Computed effects of interface mutations in a nanobody against an Hpt domain-containing protein from Treponema sp.

The target was an Hpt domain-containing protein from Treponema sp., possibly one domain of a longer chain. Hpt domains relay phosphoryl groups in bacterial signaling. The binder was a nanobody of 126 residues, numbered here sequentially along the chain. All structures and outcomes below were computed, not measured: they came from a model's own scoring of the interface, and whether any design really binds is unknown.

Target sequence: MTISDAIQKLMPKPEETLERFSGNQEFLEMFVRKFPEDETIPAVREACQGDDWQKILAAVHTLKGTSGNFGFEALFNACSTVVTAIRAQDYDGARANIPNVLSELDTVCNILAQVE

Starting nanobody sequence: EVQLQASGGGLVQAGGSLRLSCAASGRTSSIYLTAWFRQAPGKEREFVTAILRKDGDTSYTDSVKGRFTISRDNAKNTVYLEMNSLKPEDTAVYYCATSLGSFSGITLQRSSFDYWGQGTQVTVSS

The two are predicted to dock like this:
């Protein structure tokens, strides 16, 4: 699929995302292509396998920021739920919602892996 | 901490060329990308171009595409802006800026840049 097709699938509000990149479509597309290669992704996967809640918070909060910048709303919302739960010391709630983060992260990465 | 020194500005006739330099010192291995911004009198500071330190990927605002070329020399910790076919509309103070941020904070907005050089004046006469 094209990068435009992937953007349409991943970003419900692509015009708002483009504004955060100063209207520079080439810059947006360049960084969207680089998203699956970012070190945040293995850091989230590794942290979420353990019980170090400060490590999980740091990793998932970083992923929340990235997903927000790109307008990956489903991934952003999943990350927000886990971050909010950890900050409220609701570790059972955080653990229950980590699979949603990993599932939405896989969805983004799988779609972007199909971009030529 | 990073310090940036922008230089190479000057007065030039329309159609002329200039080369700007942005020399970085300090913790330069932490630089993720370097960008040029410019500010014309009475206007907001605006994005011109950026280059990623690691792979050299570049981006340009539409008004300078084909006329400006950004490049880097990582061994000298210096980024260059070659400005050709200059127009009076290019008259501005040019600033270089760096982001040390990881991928997660990246945008082209001013708030994404951690360190700023002093400006260098470019004046293009008609």
């Amino acid at each position: 699929m094209t990068i435009s097709d992937a953007i349409q699938k991943l970003m419900p509000k692509p015009e708002e995302t483009l504004e955060r990149f100063s209207g520079n479509q080439e810059f947006l597309e360049m960084f969207v292509r680089k998203f699956p290669e970012d070190e945040t992704i293995p850091a989230v996967r590794e942290a979420c396998q353990g019980d170090d809640w400060q490590k999980i918070l740091a990793a998932v909060h970083t992923l929340k920021g990235t997903s927000g910048n790109f307008g990956f709303e489903a991934l952003f919302n999943a990350c927000s739920t886990v971050v909010t739960a950890i900050r409220a010391q609701d570790y059972d709630g955080a653990r229950a919602n980590i699979p949603n983060v990993l599932s939405e992260l896989d969805t983004v990465c799988n779609i972007l892996a199909q971009v030529e | 901490e990073v310090q940036l020194q922008a230089s190479g500005g000057g007065l030039v006739q329309a159609g002329g060329s200039l080369r700007l330099s942005c020399a970085a010192s300090g913790r330069t291995s932490s630089i993720y990308l370097t960008a040029w911004f410019r500010q014309a009198p009475g206007k907001e500071r605006e994005f011109v171009t950026a280059i990623l330190r690691k792979d050299g990927d570049t981006s340009y605002t539409d008004s300078v595409k084909g006329r400006f070329t950004i490049s880097r020399d990582n061994a000298k910790n210096t980024v260059y802006l070659e400005m050709n076919s200059l127009k009076p509309e290019d008259t501005a103070v040019y600033y270089c800026a760096t982001s040390l941020g990881s991928f997660s904070g990246i945008t082209l907005q001013r708030s994404s840049f951690d360190y700023w050089g002093q400006g260098t004046q470019v004046t293009v006469s008609s």

The starting design was modeled against a largely helical face of the target, rich in phenylalanine (F21, F27, F31, F35, F70) and edged by charged residues. In CDR3, binder F103 lay among target F31, K34, F35, D38, T66 and F70, while I106 and L108 covered F21, F27 and F31. In CDR2, binder D55 and D57 both formed salt bridges with target K34, L52 rested on F31, and S59 hydrogen-bonded to N24. Binder Y32 in CDR1 also touched F31, and framework K65 paired with E26. Each step below was compared with the parent, meaning the best design so far.

The first step combined L52V and S59F in CDR2 with F103L and T107S in CDR3. The combination was superior to the starting design by the score and became the parent. F59 replaced a small polar contact with a broad one over target N24, E26, F27 and M30, and L103 kept F31, D38, T66 and F70 while its backbone hydrogen-bonded to N69. V52 stayed on F31, whereas S107 hardly reached the target. The added hydrophobic surface at 59 probably helped, but the four mutations were not separated.

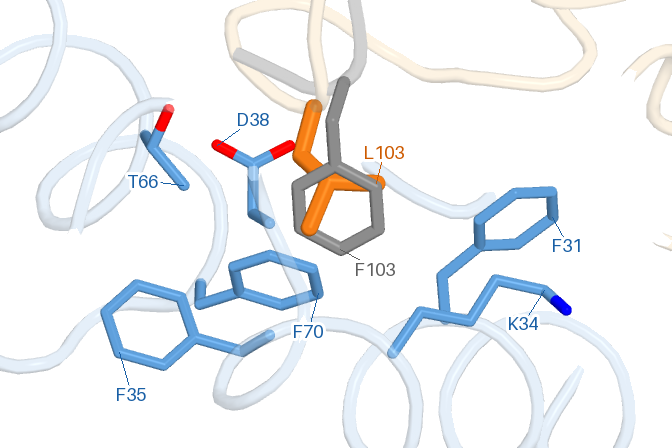
Close-up of F103L, with the old side chain in gray, the new one in orange and target residues F31, K34, F35, D38, T66 and F70 in blue. Dashes in these pictures mark polar contacts in a single prediction; some don't hold up in repeat predictions, and the text doesn't count them.

F59L, I106V and S107A were then made together. Predicted binding was unchanged, and the parent was kept. L59 still covered target E26 and F27 but gave up N24 and M30. V106 held F21 and F31 without the backbone hydrogen bond to N69 that I106 had made, and residue 107 remained marginal. A likely reading is that leucine was greasy enough to stand in for phenylalanine at 59, although its companions could have masked a small effect.

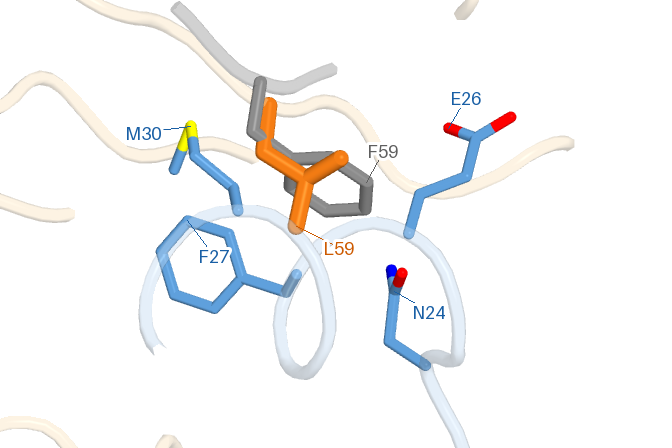
Close-up of F59L, with target residues N24, E26, F27 and M30.

D57T, a single mutation in CDR2, was disfavored by the calculation, so D57 stayed. In the parent, D57 lay against target K34 and formed a salt bridge with it. The model gave no reliable placement for T57, so its contacts could not be compared. The loss of a negative charge facing a lysine is the simplest explanation.

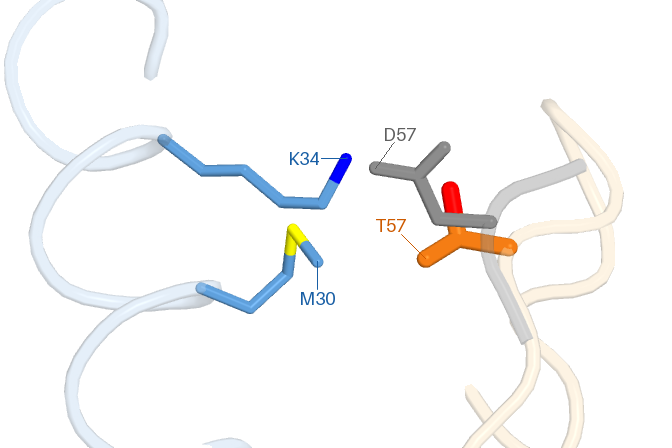
Close-up of D57T, with target residues M30 and K34.

The following step joined L33I in CDR1, A50I in CDR2 and I106V in CDR3. The calculation favored the trio, and all three were carried forward. A50 had made no steady contact, whereas I50 reached target F27. V106 touched F21, F27 and F31, but the backbone hydrogen bond from 106 to N69 was absent, and residue 33 only grazed F31 before and after. The gain plausibly came from the extra hydrophobic contact at 50, though no single mutation was isolated.

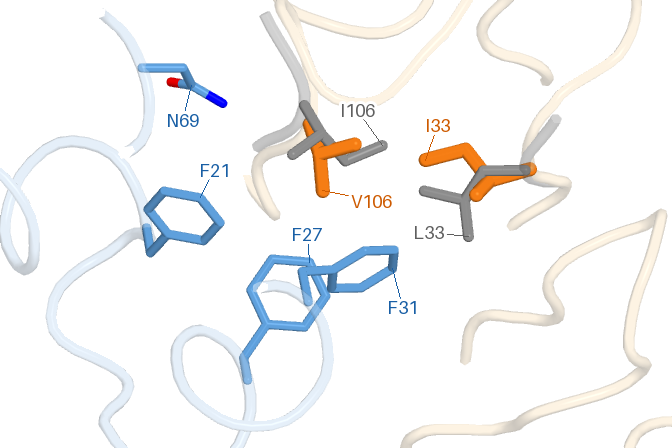
Close-up of I106V and L33I, with target residues F21, F27, F31 and N69.

V52I and K54H in CDR2 were tested with Q109G in CDR3. This set was predicted to be deleterious, and the parent stood. I52 touched more of the target than V52 had, adding M30 and K34 to F31. K54, however, had formed a salt bridge with target E39, and H54 merely approached E37. G109 also lost the backbone hydrogen bond that Q109 had made to S22. Losing the charge pair at 54 may have outweighed the larger side chain at 52, but the mutations were not tested apart.

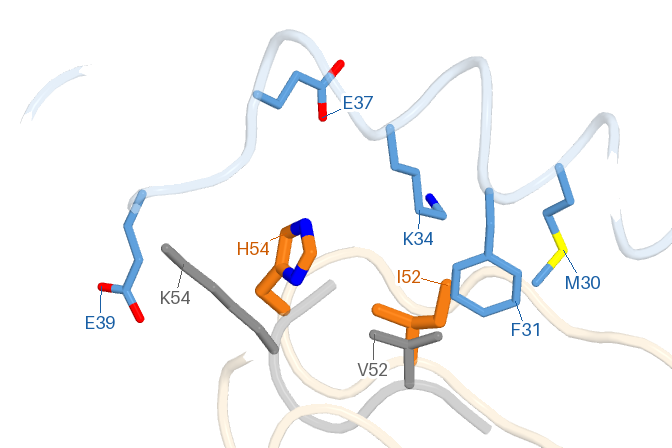
Close-up of V52I and K54H, with target residues M30, F31, K34, E37 and E39.

T58P and F59A in CDR2 were combined with S107P in CDR3. By the score, the result was inferior to the parent, which was retained. A59 kept target F27 and M30 but lost N24 and E26, P58 stayed as peripheral to M30 as T58 had been, and P107 gained a contact with N69. Alanine probably left too little hydrophobic surface at 59, where leucine had been tolerated. The two prolines could also have contributed by stiffening their loops.

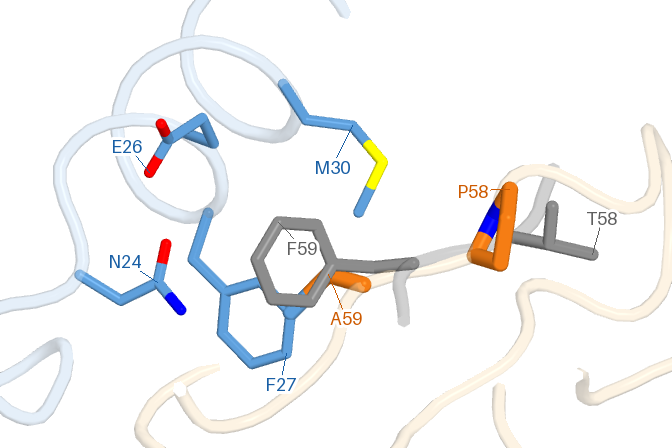
Close-up of F59A and T58P, with target residues N24, E26, F27 and M30.

Two CDR3 mutations, G101T and S104E, came next. Predicted binding improved, and both entered the parent. Neither G101 nor T101 made steady contact with the target, and residue 104 lay on G65 as serine and as glutamate alike. Elsewhere, V106 lost its contact with F27 and L108 its contact with N24. The listed contacts therefore do not explain the gain, nor do they show which mutation produced it.

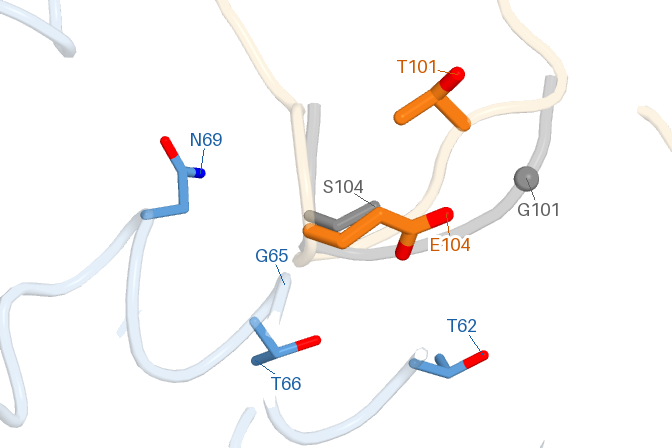
Close-up of S104E and G101T, with target residues T62, G65, T66 and N69.

S102G, also in CDR3, was made alone. The mutation was predicted to be beneficial, and G102 was carried forward. Residue 102 had no steady contact with the target in either form, so the benefit was not a matter of direct contact. Glycine allows the backbone more freedom, which may have let the loop settle better, but the model's contacts do not show this.

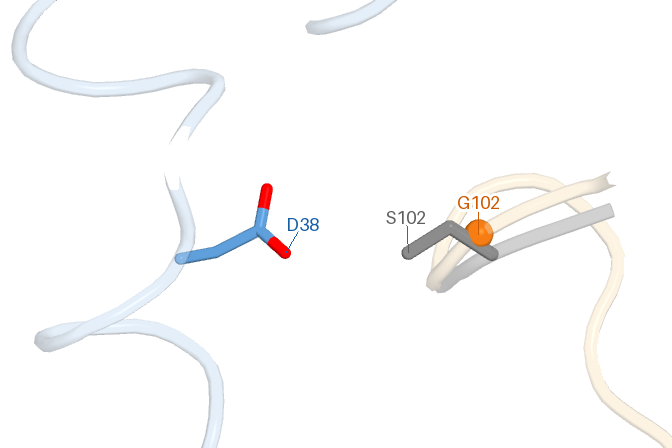
Close-up of S102G, with target residue D38.

D55S in CDR2 was another single mutation. It was strongly disfavored by the calculation, and D55 was kept. The aspartate had formed a salt bridge with target K34, which S55 replaced with a hydrogen bond to the same lysine. Contact with K34 was thus preserved while the opposite charge was lost, which suggests that the charge itself mattered here.

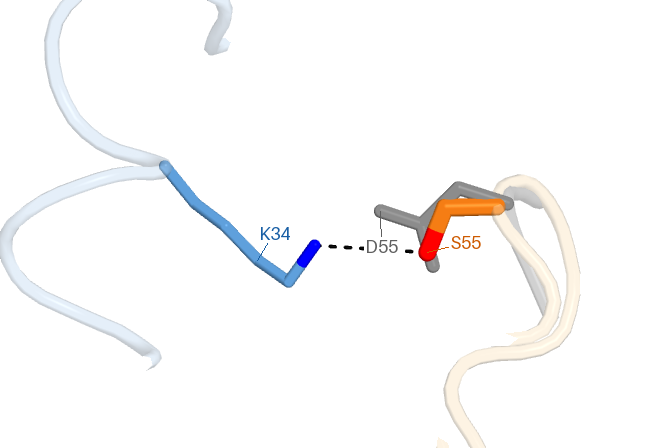
Close-up of D55S, with target residue K34.

V106F, S107L and Q109S changed three CDR3 positions at once. The design was far inferior to the parent by the score, and none of the three was kept. F106 touched target F27 and F31 but lost F21 and the backbone hydrogen bond to N69. L107 gained contact with R20, while S109 lost the hydrogen bond Q109 had made to S22. Contacts from V52 to F31 and from D57 to K34 also disappeared. The bulk of phenylalanine may have disturbed the packing around 106, but the share of each mutation is unknown.

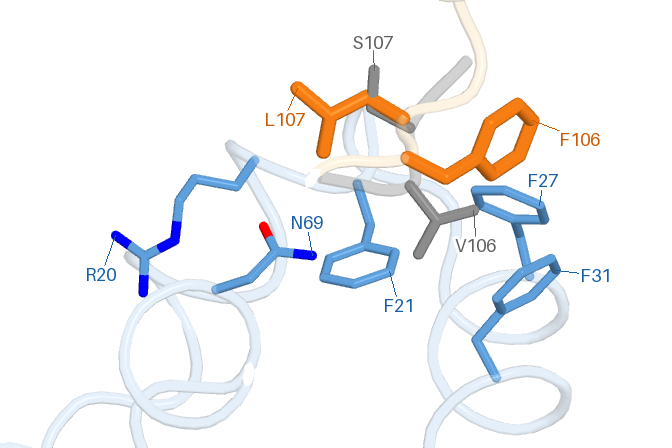
Close-up of V106F and S107L, with target residues R20, F21, F27, F31 and N69.

D57N in CDR2 was paired with G105R in CDR3. Predicted binding was reduced, and the parent remained in place. D57 had touched target M30 and K34 and formed a salt bridge with K34; N57 retained only M30. Residue 105 sat at the fringe near N69 before and after. Asparagine is close to aspartate in size but uncharged, so the lost charge is again the likelier cause, with some doubt left by G105R.

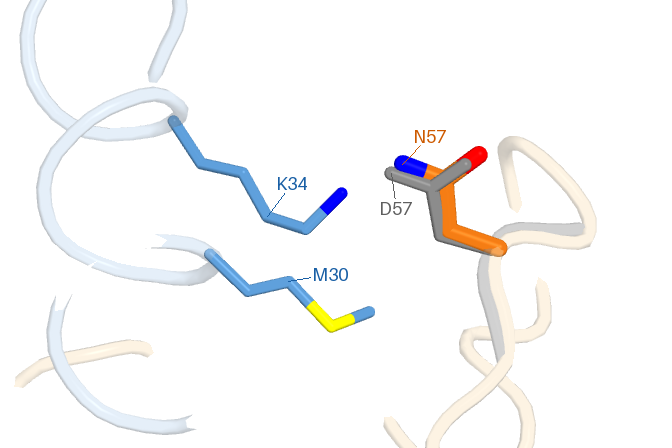
Close-up of D57N, with target residues M30 and K34.

I50A and V52I in CDR2 were combined with E104S in CDR3. Together they were predicted to be highly deleterious, and the parent was unchanged. A50 lost the contact with target F27, while I52 still rested on F31. S104 kept G65, T66 and a backbone hydrogen bond to T66, just as E104 had. D57 also lost its packing on M30 and K34. Removing hydrophobic surface at 50 is a plausible cause, but the three effects cannot be divided.

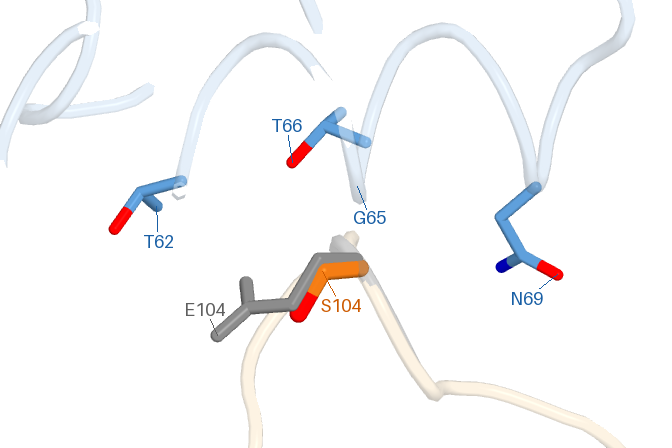
Close-up of E104S, with target residues T62, G65, T66 and N69.

V106P was tested by itself. The calculation disfavored proline, and V106 stayed. P106 still covered target F21 and F31 but lacked the backbone hydrogen bond to N69. Contacts from D57 to K34, L103 to F31 and E104 to T66 were lost as well. Proline's rigid backbone may have shifted the loop, which would fit losses spread over several residues.

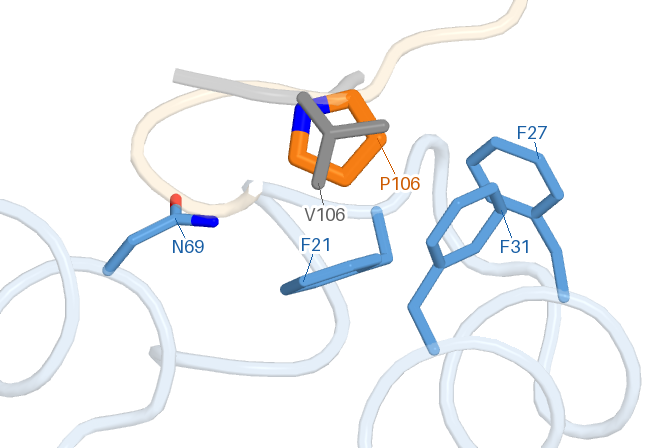
Close-up of V106P, with target residues F21, F27, F31 and N69.

D57E lengthened the acidic side chain in CDR2. The change was predicted to be neutral, so D57 was retained. E57 kept the salt bridge with target K34 and the contact with M30, giving up only some packing on K34. With the negative charge preserved, the extra length seemed to matter little.

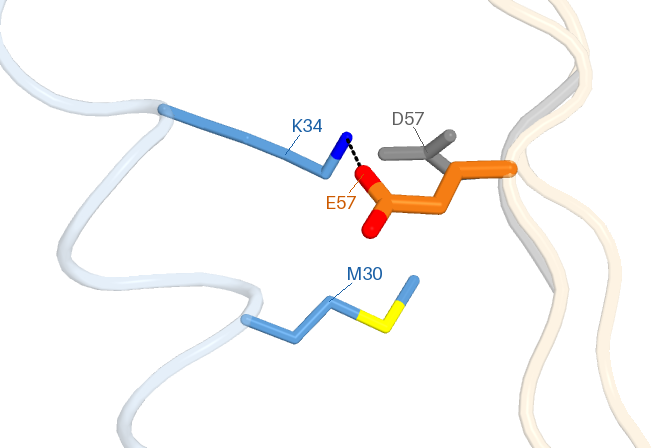
Close-up of D57E, with target residues M30 and K34.

E104R reversed the charge at a CDR3 position. By the score it matched the parent, and E104 was kept. R104 held the same target contacts, G65 and T66, with the same backbone hydrogen bond to T66, though D57 no longer packed on K34. Neither charge made a salt bridge here, which may be why the swap cost so little.

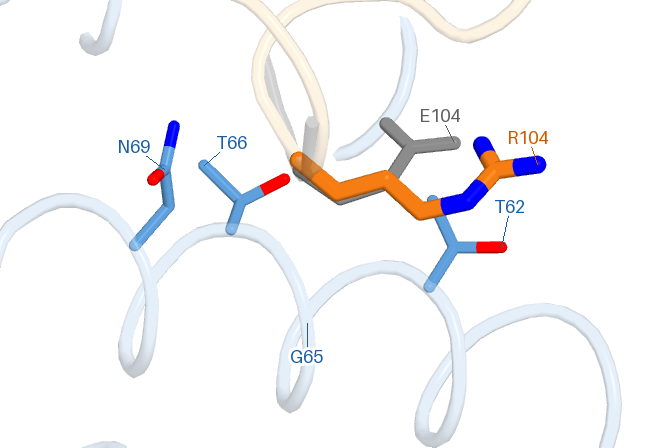
Close-up of E104R, with target residues T62, G65, T66 and N69.

L103R and L108I were made together in CDR3. Predicted binding was greatly reduced, and both leucines stayed. L103 had been surrounded by target F31, K34, F35, D38, T66 and F70, with a backbone hydrogen bond to N69; R103 had no steady contact at all. I108 kept S22 and F27, as L108 had. A large charged side chain probably suited this mostly hydrophobic site poorly, so L103R is the likelier cause, though it was not isolated.

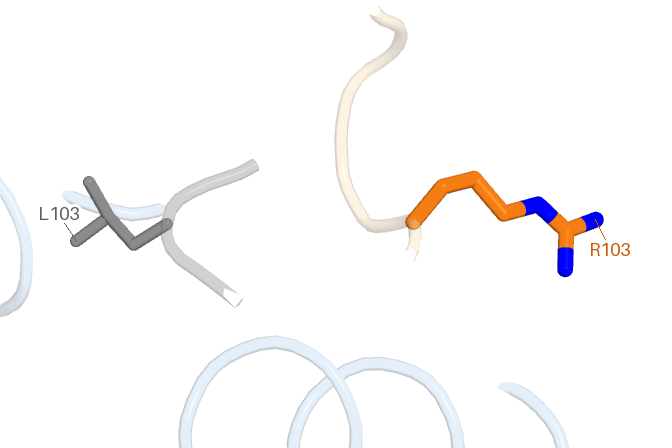
Close-up of L103R, with the old binder laid onto the new pose; no target residue is close enough to be drawn.

D57S in CDR2 and L103T in CDR3 were combined. The pair was far inferior by the score, and the parent was kept. S57 exchanged the salt bridge with target K34 for a hydrogen bond. T103 hydrogen-bonded to D38 and T66 and kept its backbone bond to N69, but of its packing contacts only F70 remained. Lost charge at 57 and lost hydrophobic surface at 103 could each have contributed.

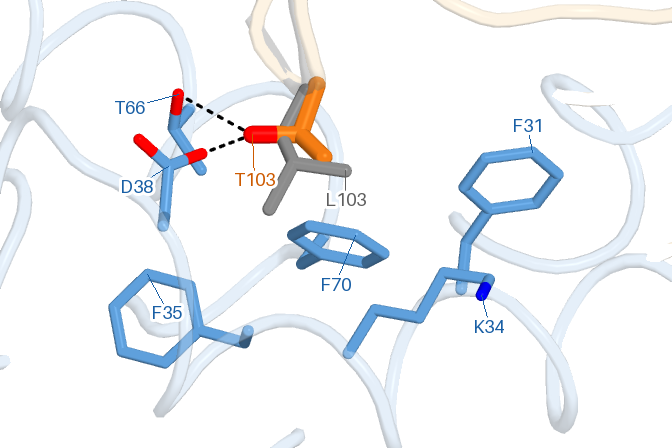
Close-up of L103T, with target residues F31, K34, F35, D38, T66 and F70.

The best design overall was therefore the parent that had last gained S102G. It was far superior to the starting design by the score, and its modeled interface was confident.

Final nanobody sequence: EVQLQASGGGLVQAGGSLRLSCAASGRTSSIYITAWFRQAPGKEREFVTIIVRKDGDTFYTDSVKGRFTISRDNAKNTVYLEMNSLKPEDTAVYYCATSLTGLEGVSLQRSSFDYWGQGTQVTVSS

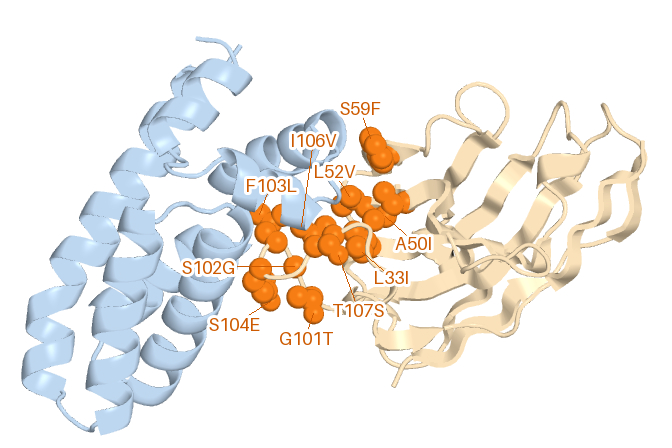
The whole final complex, with the target in pale blue, the binder in pale orange and the side chains that differ from the starting design as orange spheres.

For this target, the predictions favored negative charge facing K34. At 55, aspartate was far better than serine; at 57, aspartate and glutamate scored alike, while threonine alone, and asparagine or serine in combinations, fared worse. They also favored hydrophobic side chains over the phenylalanine-rich face: leucine at 103, rather than arginine or threonine; phenylalanine or leucine at 59, rather than alanine; and isoleucine at 50, rather than alanine. All of these comparisons except those at 55 and at 57 with threonine or glutamate came from combined mutations and remain less certain. Valine suited 106, where proline alone was worse and phenylalanine appeared only in a poor combination. Position 104 accepted either charge, and glycine at 102 helped without touching the target. Lysine at 54, facing E39, and glutamine at 109, near S22, were best left alone, since their replacements appeared only in losing sets. The main things to avoid were uncharged residues opposite K34, polar or charged ones in the pocket around 103, and proline at 106.